The target is an Hpt (histidine phosphotransfer) domain-containing protein from Alphaproteobacteria. The site lies mainly on two helical stretches, where nonpolar side chains sit among charged ones, and the binder is a 112-residue nanobody. The structures are computed, and every statement about binding derives from assessing those models, not from measurement.

Target sequence: MTERPDQAGRGKGKKMLTNGRTKRRQASKTEAADPAIFDRAQLHQYTAGNGALERELIGLFLGQFAPIRAQLDAAQSGDDWKFAAHTLKGSARSIGAPKIAALAERLETMGYPGPKRRKQAILSELDRAMAAFAMEAEKVVG

Starting nanobody: EVQLVESGGGLVQAGGSLRLSCVASGITIRTSIMAWYRQPPGNERDWVATIYFDATNYADSVKGRFTVSRDNAKNTLYLQMNSLEPEDTATYYCWDATRRIWGQGTLVTVSS

Modelled complex:
Amino acid sequence: MTERPDQAGRGKGKKMLTNGRTKRRQASKTEAADPAIFDRAQLHQYTAGNGALERELIGLFLGQFAPIRAQLDAAQSGDDWKFAAHTLKGSARSIGAPKIAALAERLETMGYPGPKRRKQAILSELDRAMAAFAMEAEKVVG
Amino acid sequence: EVQLVESGGGLVQAGGSLRLSCVASGITIRTSIMAWYRQPPGNERDWVATIYFDATNYADSVKGRFTVSRDNAKNTLYLQMNSLEPEDTATYYCWDATRRIWGQGTLVTVSS
Repeated sequence: MTERPDQAGRGKGKKMLTNGRTKRRQASKTEAADPAIFDRAQLHQYTAGNGALERELIGLFLGQFAPIRAQLDAAQSGDDWKFAAHTLKGSARSIGAPKIAALAERLETMGYPGPKRRKQAILSELDRAMAAFAMEAEKVVG
Repeated sequence: EVQLVESGGGLVQAGGSLRLSCVASGITIRTSIMAWYRQPPGNERDWVATIYFDATNYADSVKGRFTVSRDNAKNTLYLQMNSLEPEDTATYYCWDATRRIWGQGTLVTVSS
């Protein structure tokens, strides 16, 4: 498949129907590009450009990482697991962290207890995304 | 309260190695997002490496030469720097992302 980094719209089911029957050429293979680590424009729009509010919200979101990660580690039921994953997904969407939101959605969908190997792979990817987010956010608050 | 204290900097010839340490108190580094940054003379501070649980990541300019690690029993973060180049000359800082706390820095000078 053809792919370039053109990010698909999020959740808008537009279709295009139209012209799949001509094969003019294949597009590059990047349409399912990874979500961004930090969508600063989304946060900026949400805060109406208020830099002090942006710093406060980023600080609150960063402060949630350890507790939520501990809740995922400590979950003893599907409800505990889904609550932690859902909370992270919502917070990440609000702050403009679409990569973290996508990983949280994968954890939520995987369910509890989930296959051990798949769980560890997603958690490892989440840890990397959280760390990467902290680095990008430092450019804003630091 | 959180304190981060870096050490291990100094003068080294190009091609050499150094290991930096950052001793943390007031936090548990095992569960914290920790990073190394550096500020070359007269330049802005640049990200070097990050560690969180088992996840590590590196700036392209240091991949393959630098390794971030930690010793949880000593609550200490490390940066192993190999194959040092003059462009690695900088003050190196330890950083805790959650509390946005910086250490005081340790100077690394790489001579040709």

Numbering is sequential along each chain rather than by an antibody scheme. Initially, the nanobody's CDR1 residue I33 lies against target F65, M130, A131 and A134. CDR2 covers target R69, D127, R128, M130 and A131, CDR3 reaches A134, E138 and V141, and framework W47 and W102 meet target M135 and E138, respectively. Each round mutates the best design so far, called the reference, and is compared with it.

## Round 1

What Y52→W/D54→E/A97→Q produces is weaker predicted binding. In the reference, Y52 rests on target D127 and M130, D54 has no lasting contact, and A97 grazes target L62 and A134. The variant cannot be placed reliably, so the loss cannot be traced to any one mutation.

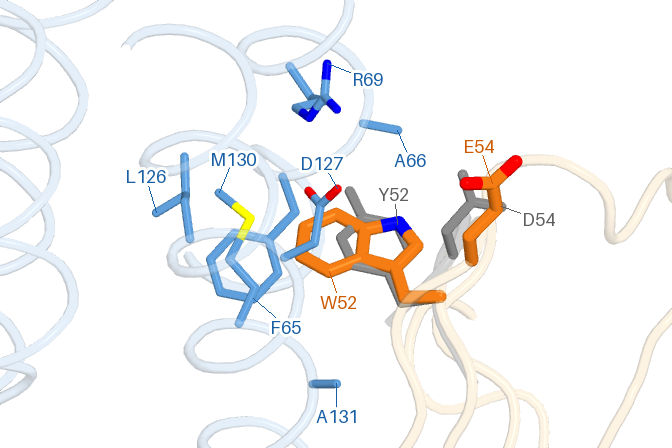
Y52→W and D54→E overlaid on the earlier pose near target F65, D127 and M130, with old side chains gray, new ones orange and target residues blue. Throughout, dashed lines are the polar contacts of just the one model drawn; the discussion ignores those that don't recur across predictions.

## Round 2

R100→Q — predicted call: worse. This CDR3 arginine lies against target V141. Glutamine is shorter and uncharged, and either difference could matter, but the model offers no dependable pose to distinguish them.

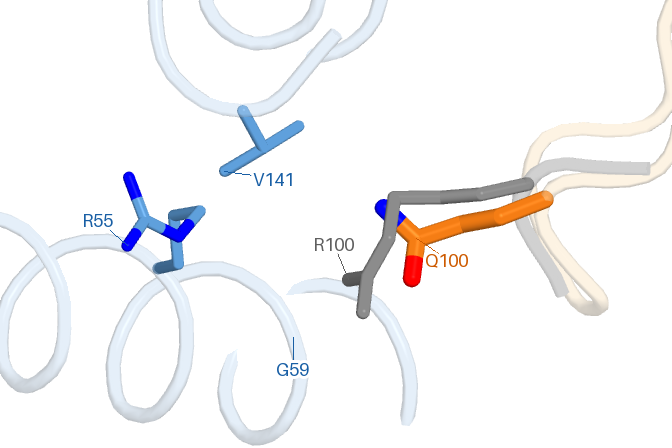
R100→Q overlaid on the earlier pose, with target R55, G59 and V141.

## Round 3

Predicted affinity after I33→V is reduced. Isoleucine fills a largely nonpolar patch formed by target F65, M130, A131 and A134. Valine, one carbon smaller, may leave it underfilled, although the variant's placement is too uncertain to show this.

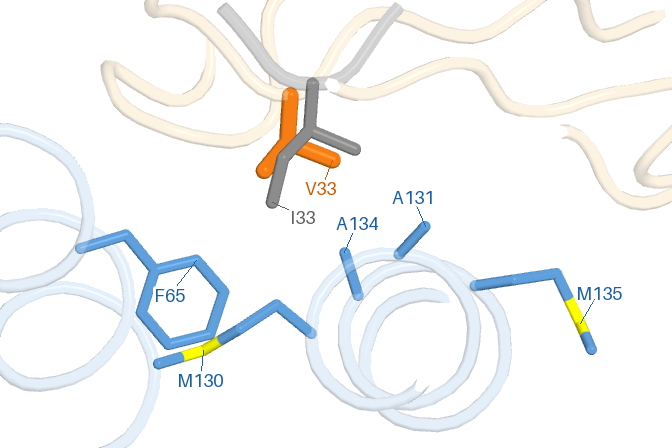
I33→V beside target F65, M130, A131 and A134.

## Round 4

I33→L/Y52→W/A97→Q yields weaker binding in the model. Leucine changes the branching beside target F65, tryptophan enlarges the ring at D127 and M130, and glutamine adds a polar group near A134. No trustworthy pose emerges, and the starting design remains the reference.

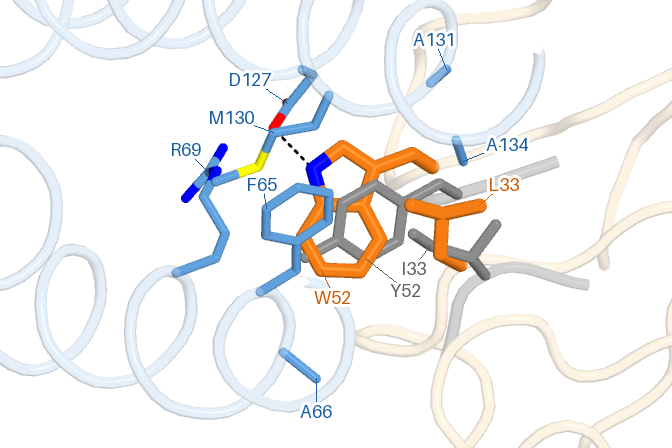
Y52→W and I33→L among target F65, D127, M130 and A134.

## Round 5

Y52→W/T56→I/A97→Q — predicted call: far better. W52 keeps the tyrosine's contacts with target D127 and M130, extends to F65, A66, R69 and A131, and hydrogen-bonds to D127. Q97 lies against target A134 and hydrogen-bonds to its backbone, where alanine made only light contact. Binder I33 trades target M130 and A131 for L62, while R100 leaves V141 for a salt bridge with E138.

The broad indole and the longer polar side chain appear to suit these surfaces. Yet both were present in rounds 1 and 4, and I56, like the threonine before it, makes no persistent target contact. The gain therefore belongs to the combination, which becomes the reference.

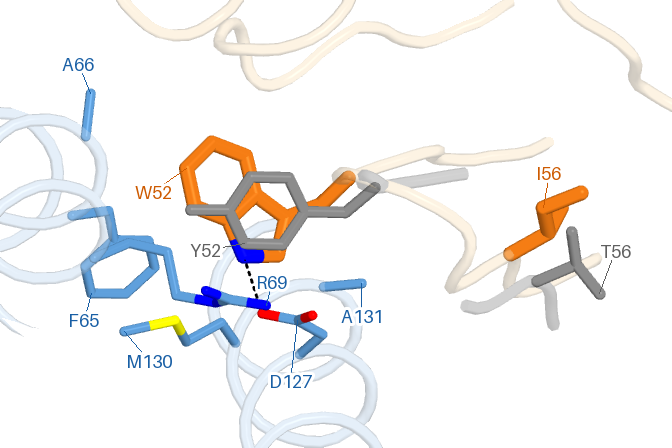
Y52→W and T56→I, with target F65, A66, R69, D127, M130 and A131.

## Round 6

Modelled affinity after F53→L is improved. Phenylalanine in this CDR2 position touches target R69 and D127, whereas leucine here rests on R69. Neighbouring W52 loses its contact with R69 and its hydrogen bond to D127. A smaller side chain may fit this charged edge more easily, but the contacts do not explain the gain. L53 is carried forward.

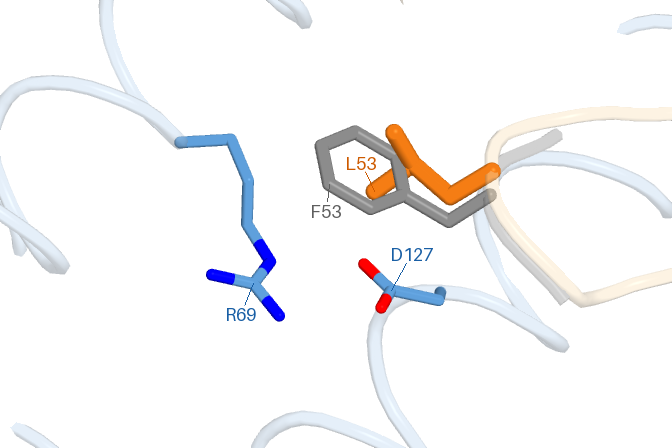
F53→L next to target R69 and D127.

## Round 7

What I33→L/T50→S/A55→G produces is much weaker predicted binding. L33 retains target L62, F65 and A134, and S50 brushes A131 and M135 as threonine did. Glycine, however, only skims target D127 and R128, against which alanine sat firmly, and binder D54 comes close to the like-charged D127. Lost packing and repulsion are plausible causes, though no mutation is isolated.

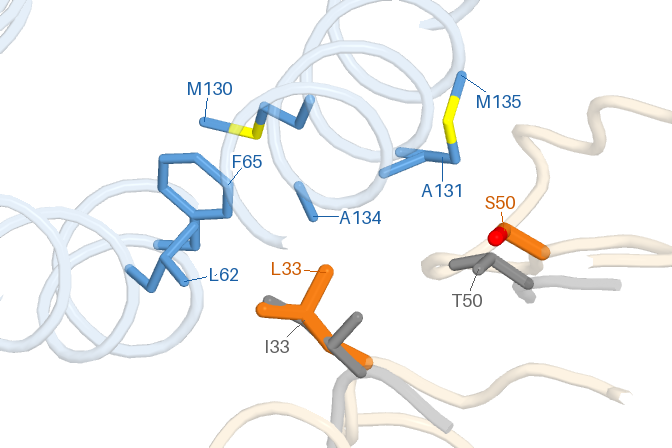
I33→L and T50→S, with target L62, F65, A131, A134 and M135.

## Round 8

N57→Y — predicted call: better. Asparagine in this CDR2 position hardly reaches target A131 and A132. Tyrosine lies across R128, A131, A132 and M135 and hydrogen-bonds to the R128 backbone. Binder T50 and W95 also settle against target M135 and E138, respectively, although Q97 loses a hydrogen bond to E138. Small alanines probably leave room for a flat ring against the helix. Y57 joins the reference.

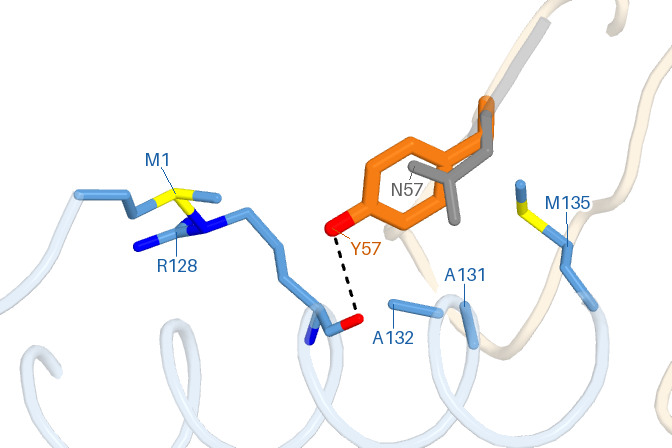
N57→Y beside target R128, A131, A132 and M135.

## Round 9

Predicted affinity after A55→L/Y57→R/R100→Y is greatly reduced. The nanobody adopts a different pose, giving up the contacts of A55 and Y57 around target R128 and the salt bridge from R100 to E138. Instead, L55 meets target E56 and L60, R57 touches target L53 and forms a salt bridge with target E56, and Y100 hydrogen-bonds to target Q42. These new interactions apparently fail to compensate.

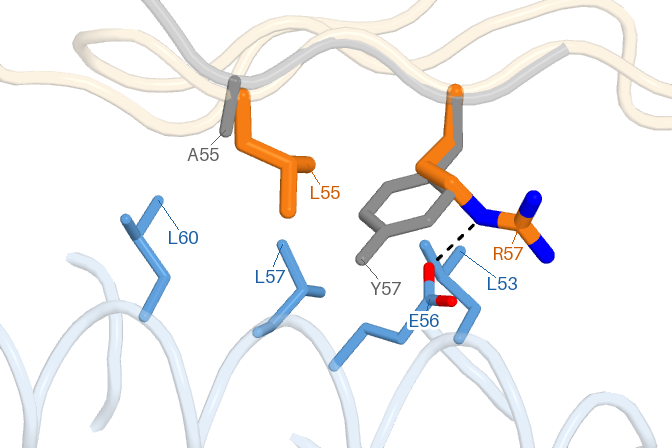
Y57→R and A55→L near target L53, E56, L57 and L60, with the old binder overlaid on the new pose.

## Round 10

W52→R results in far weaker computed binding. Tryptophan spans target F65, A66, D127, M130 and A131, and without it the nanobody has no reliable placement. Arginine could in principle pair with D127, but a flexible, charged chain is probably a poor substitute for a broad ring on this mostly nonpolar surface.

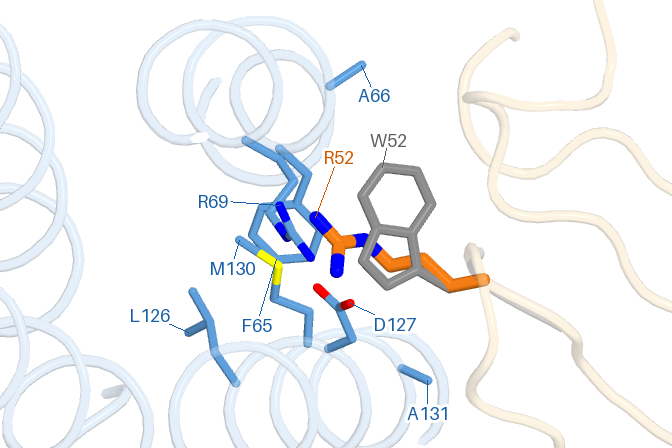
W52→R overlaid on the earlier pose among target F65, A66, D127, M130 and A131.

## Round 11

I33→L/A55→I/R100→Y — predicted call: far worse. The pose changes, with L33 holding target L62 and A134 but losing F65. I55 moves from target D127 and R128 to G59, and Y100 hydrogen-bonds to target D127 in place of the arginine's salt bridge with E138. As in round 9, added bulk at 55 and lost charge at 100 come together, so their effects cannot be separated.

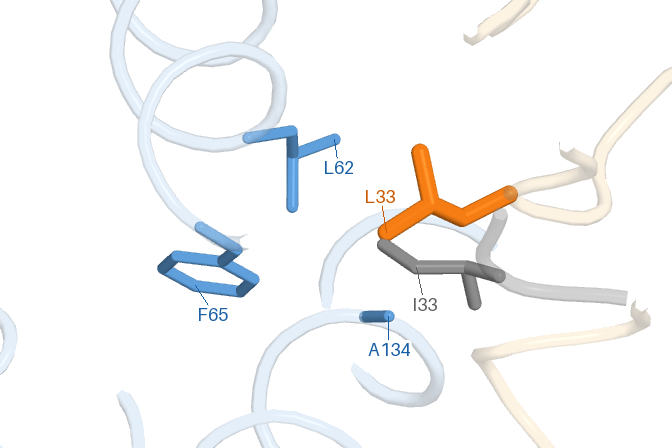
I33→L beside target L62, F65 and A134.

## Round 12

Expected affinity after T50→N is reduced. Threonine in this CDR2 position rests against target M135. Asparagine instead hydrogen-bonds to the backbone of target A131, and binder Q97 regains its bond to E138, but Y57 also loses touch with M135. Covering the methionine seems to be worth more than these added hydrogen bonds.

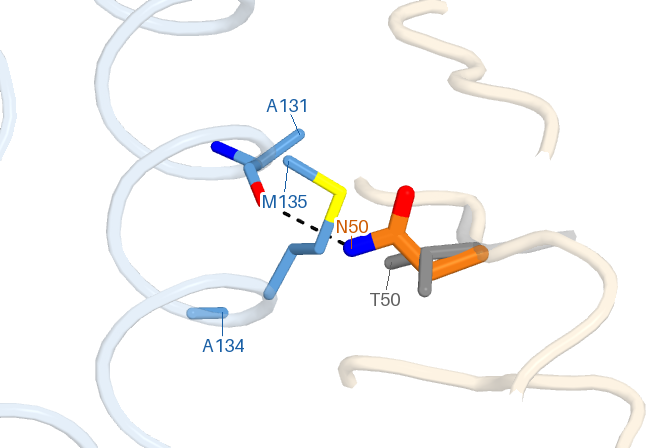
T50→N near target A131, A134 and M135.

## Round 13

What W52→I produces is much weaker predicted binding. Isoleucine keeps target F65 and A131 but no longer reaches A66, D127 or M130. Binder I33 loses target F65, L53 loses D127, and T50 slips from M135 to A131. Hydrophobicity alone thus appears insufficient, and the indole's breadth may also support the neighbouring contacts.

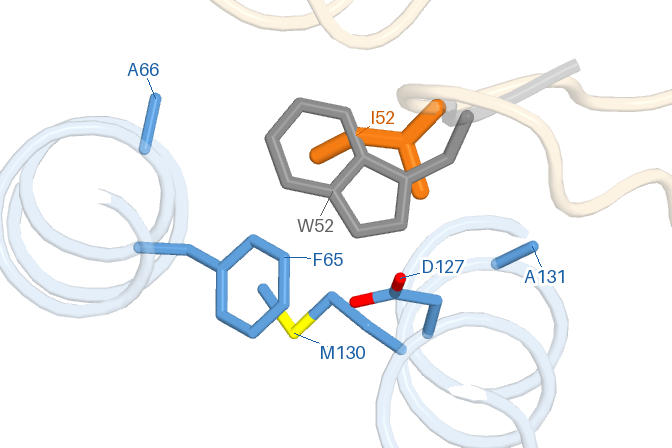
W52→I among target F65, A66, D127, M130 and A131.

## Round 14

T50→Q/A55→L/Y57→F — predicted call: far worse. The mutations lengthen the side chain facing target M135, add bulk against D127 and R128, and remove the hydroxyl from the ring beside R128. Any of these could disturb the fit of CDR2, but the pose is too uncertain to say which does.

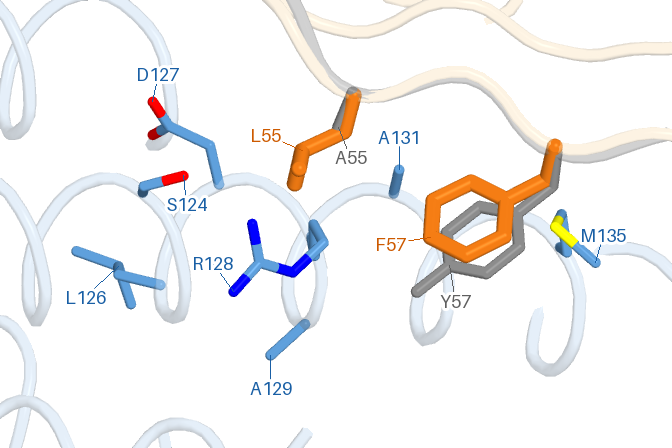
Y57→F and A55→L overlaid on the earlier pose, with target D127, R128, A131 and M135.

## Round 15

Modelled affinity after W52→Y/L53→Y/Y57→R is sharply reduced. The ring over target F65 and M130 shrinks, an aromatic returns beside R69, and a positive charge replaces the ring next to target R128. Lost coverage and repulsion are both conceivable, but no credible complex is available to confirm either.

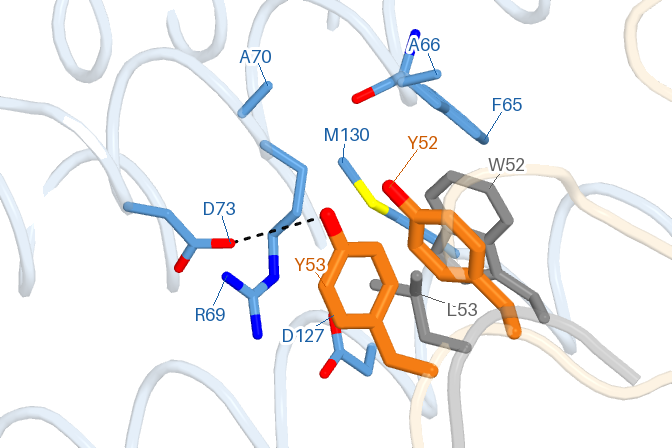
W52→Y and L53→Y near target F65, R69, D127 and M130.

## Round 16

A55→L gives much weaker predicted binding. Leucine still contacts target D127 and R128, but the pose shifts. Binder L53 loses target R69, and Y57 loses both A132 and its hydrogen bond to the R128 backbone, while R100 gains a hydrogen bond to the backbone of target V141. The larger side chain probably acts as a wedge, and this mutation may also have contributed to the losses in rounds 9 and 14.

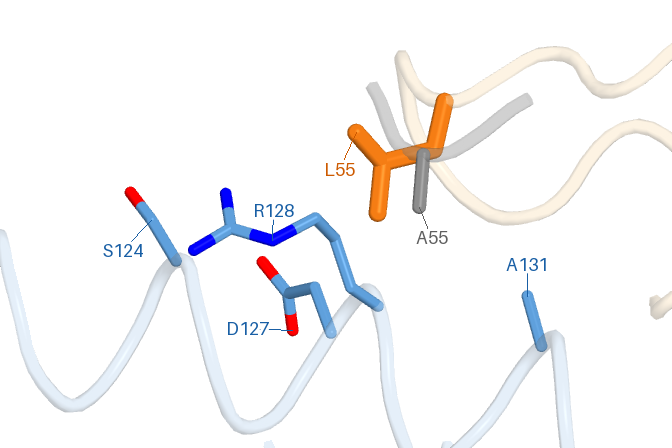
A55→L beside target S124, D127, R128 and A131.

## Round 17

Y57→F/W95→P/T98→N — predicted call: far worse. In a different pose, F57 lies on target L53, E56 and L57, away from the tyrosine's site around R128. P95 has no stable contact to replace that of tryptophan with target E138, and N98 grazes target Q42 and Q45 rather than G63. Proline may also distort CDR3, so the missing hydroxyl cannot be singled out.

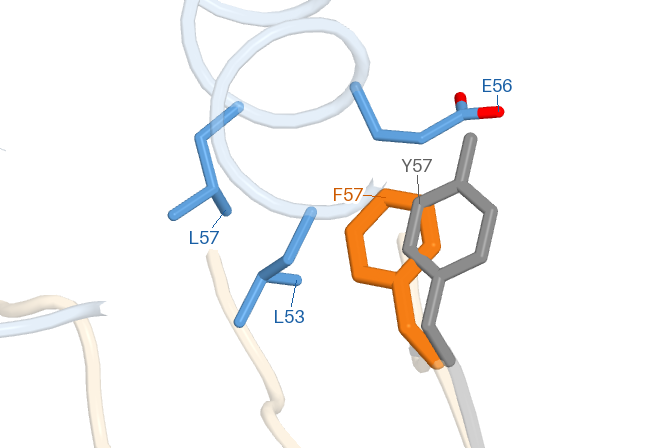
Y57→F near target L53, E56 and L57, with the old binder overlaid on the new pose.

## The resulting design

The best design is the reference established in round 8, carrying Y52→W/F53→L/T56→I/N57→Y/A97→Q. Its interface is modelled with confidence, and it is predicted to bind far better than the starting nanobody.

Final nanobody: EVQLVESGGGLVQAGGSLRLSCVASGITIRTSIMAWYRQPPGNERDWVATIWLDAIYYADSVKGRFTVSRDNAKNTLYLQMNSLEPEDTATYYCWDQTRRIWGQGTLVTVSS

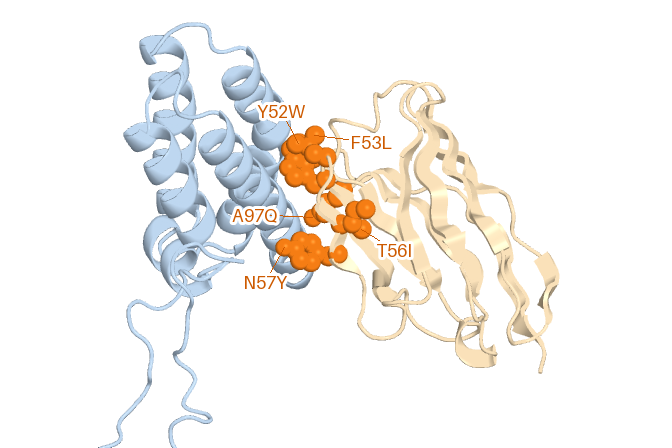
The whole final complex, with the target pale blue, the binder pale orange and side chains that differ from the start as orange spheres.

The predictions favor an interface centred on CDR2, with two large aromatics: binder W52 across target F65, A66, D127, M130 and A131, and Y57 along R128, A131, A132 and M135. Around them, the binder does best with a small alanine at 55 against target D127 and R128, leucine at 53 beside R69, and threonine at 50, which covers M135 together with W47.

Outside CDR2, the favored arrangement has binder I33 on the nonpolar patch of target L62, F65 and A134, Q97 hydrogen-bonded to the A134 backbone, and W95 and positively charged R100 at target E138. I56 is retained, although its role is unexplained.

The clearest predicted penalties come from arginine or isoleucine at binder position 52 and leucine at 55, followed by asparagine at 50 and, in the starting design, valine at 33 and glutamine at 100. Overall, the models favor broad rings on the open helical surfaces and compact side chains at close approaches, and disfavor exchanging that fit for an extra hydrogen bond.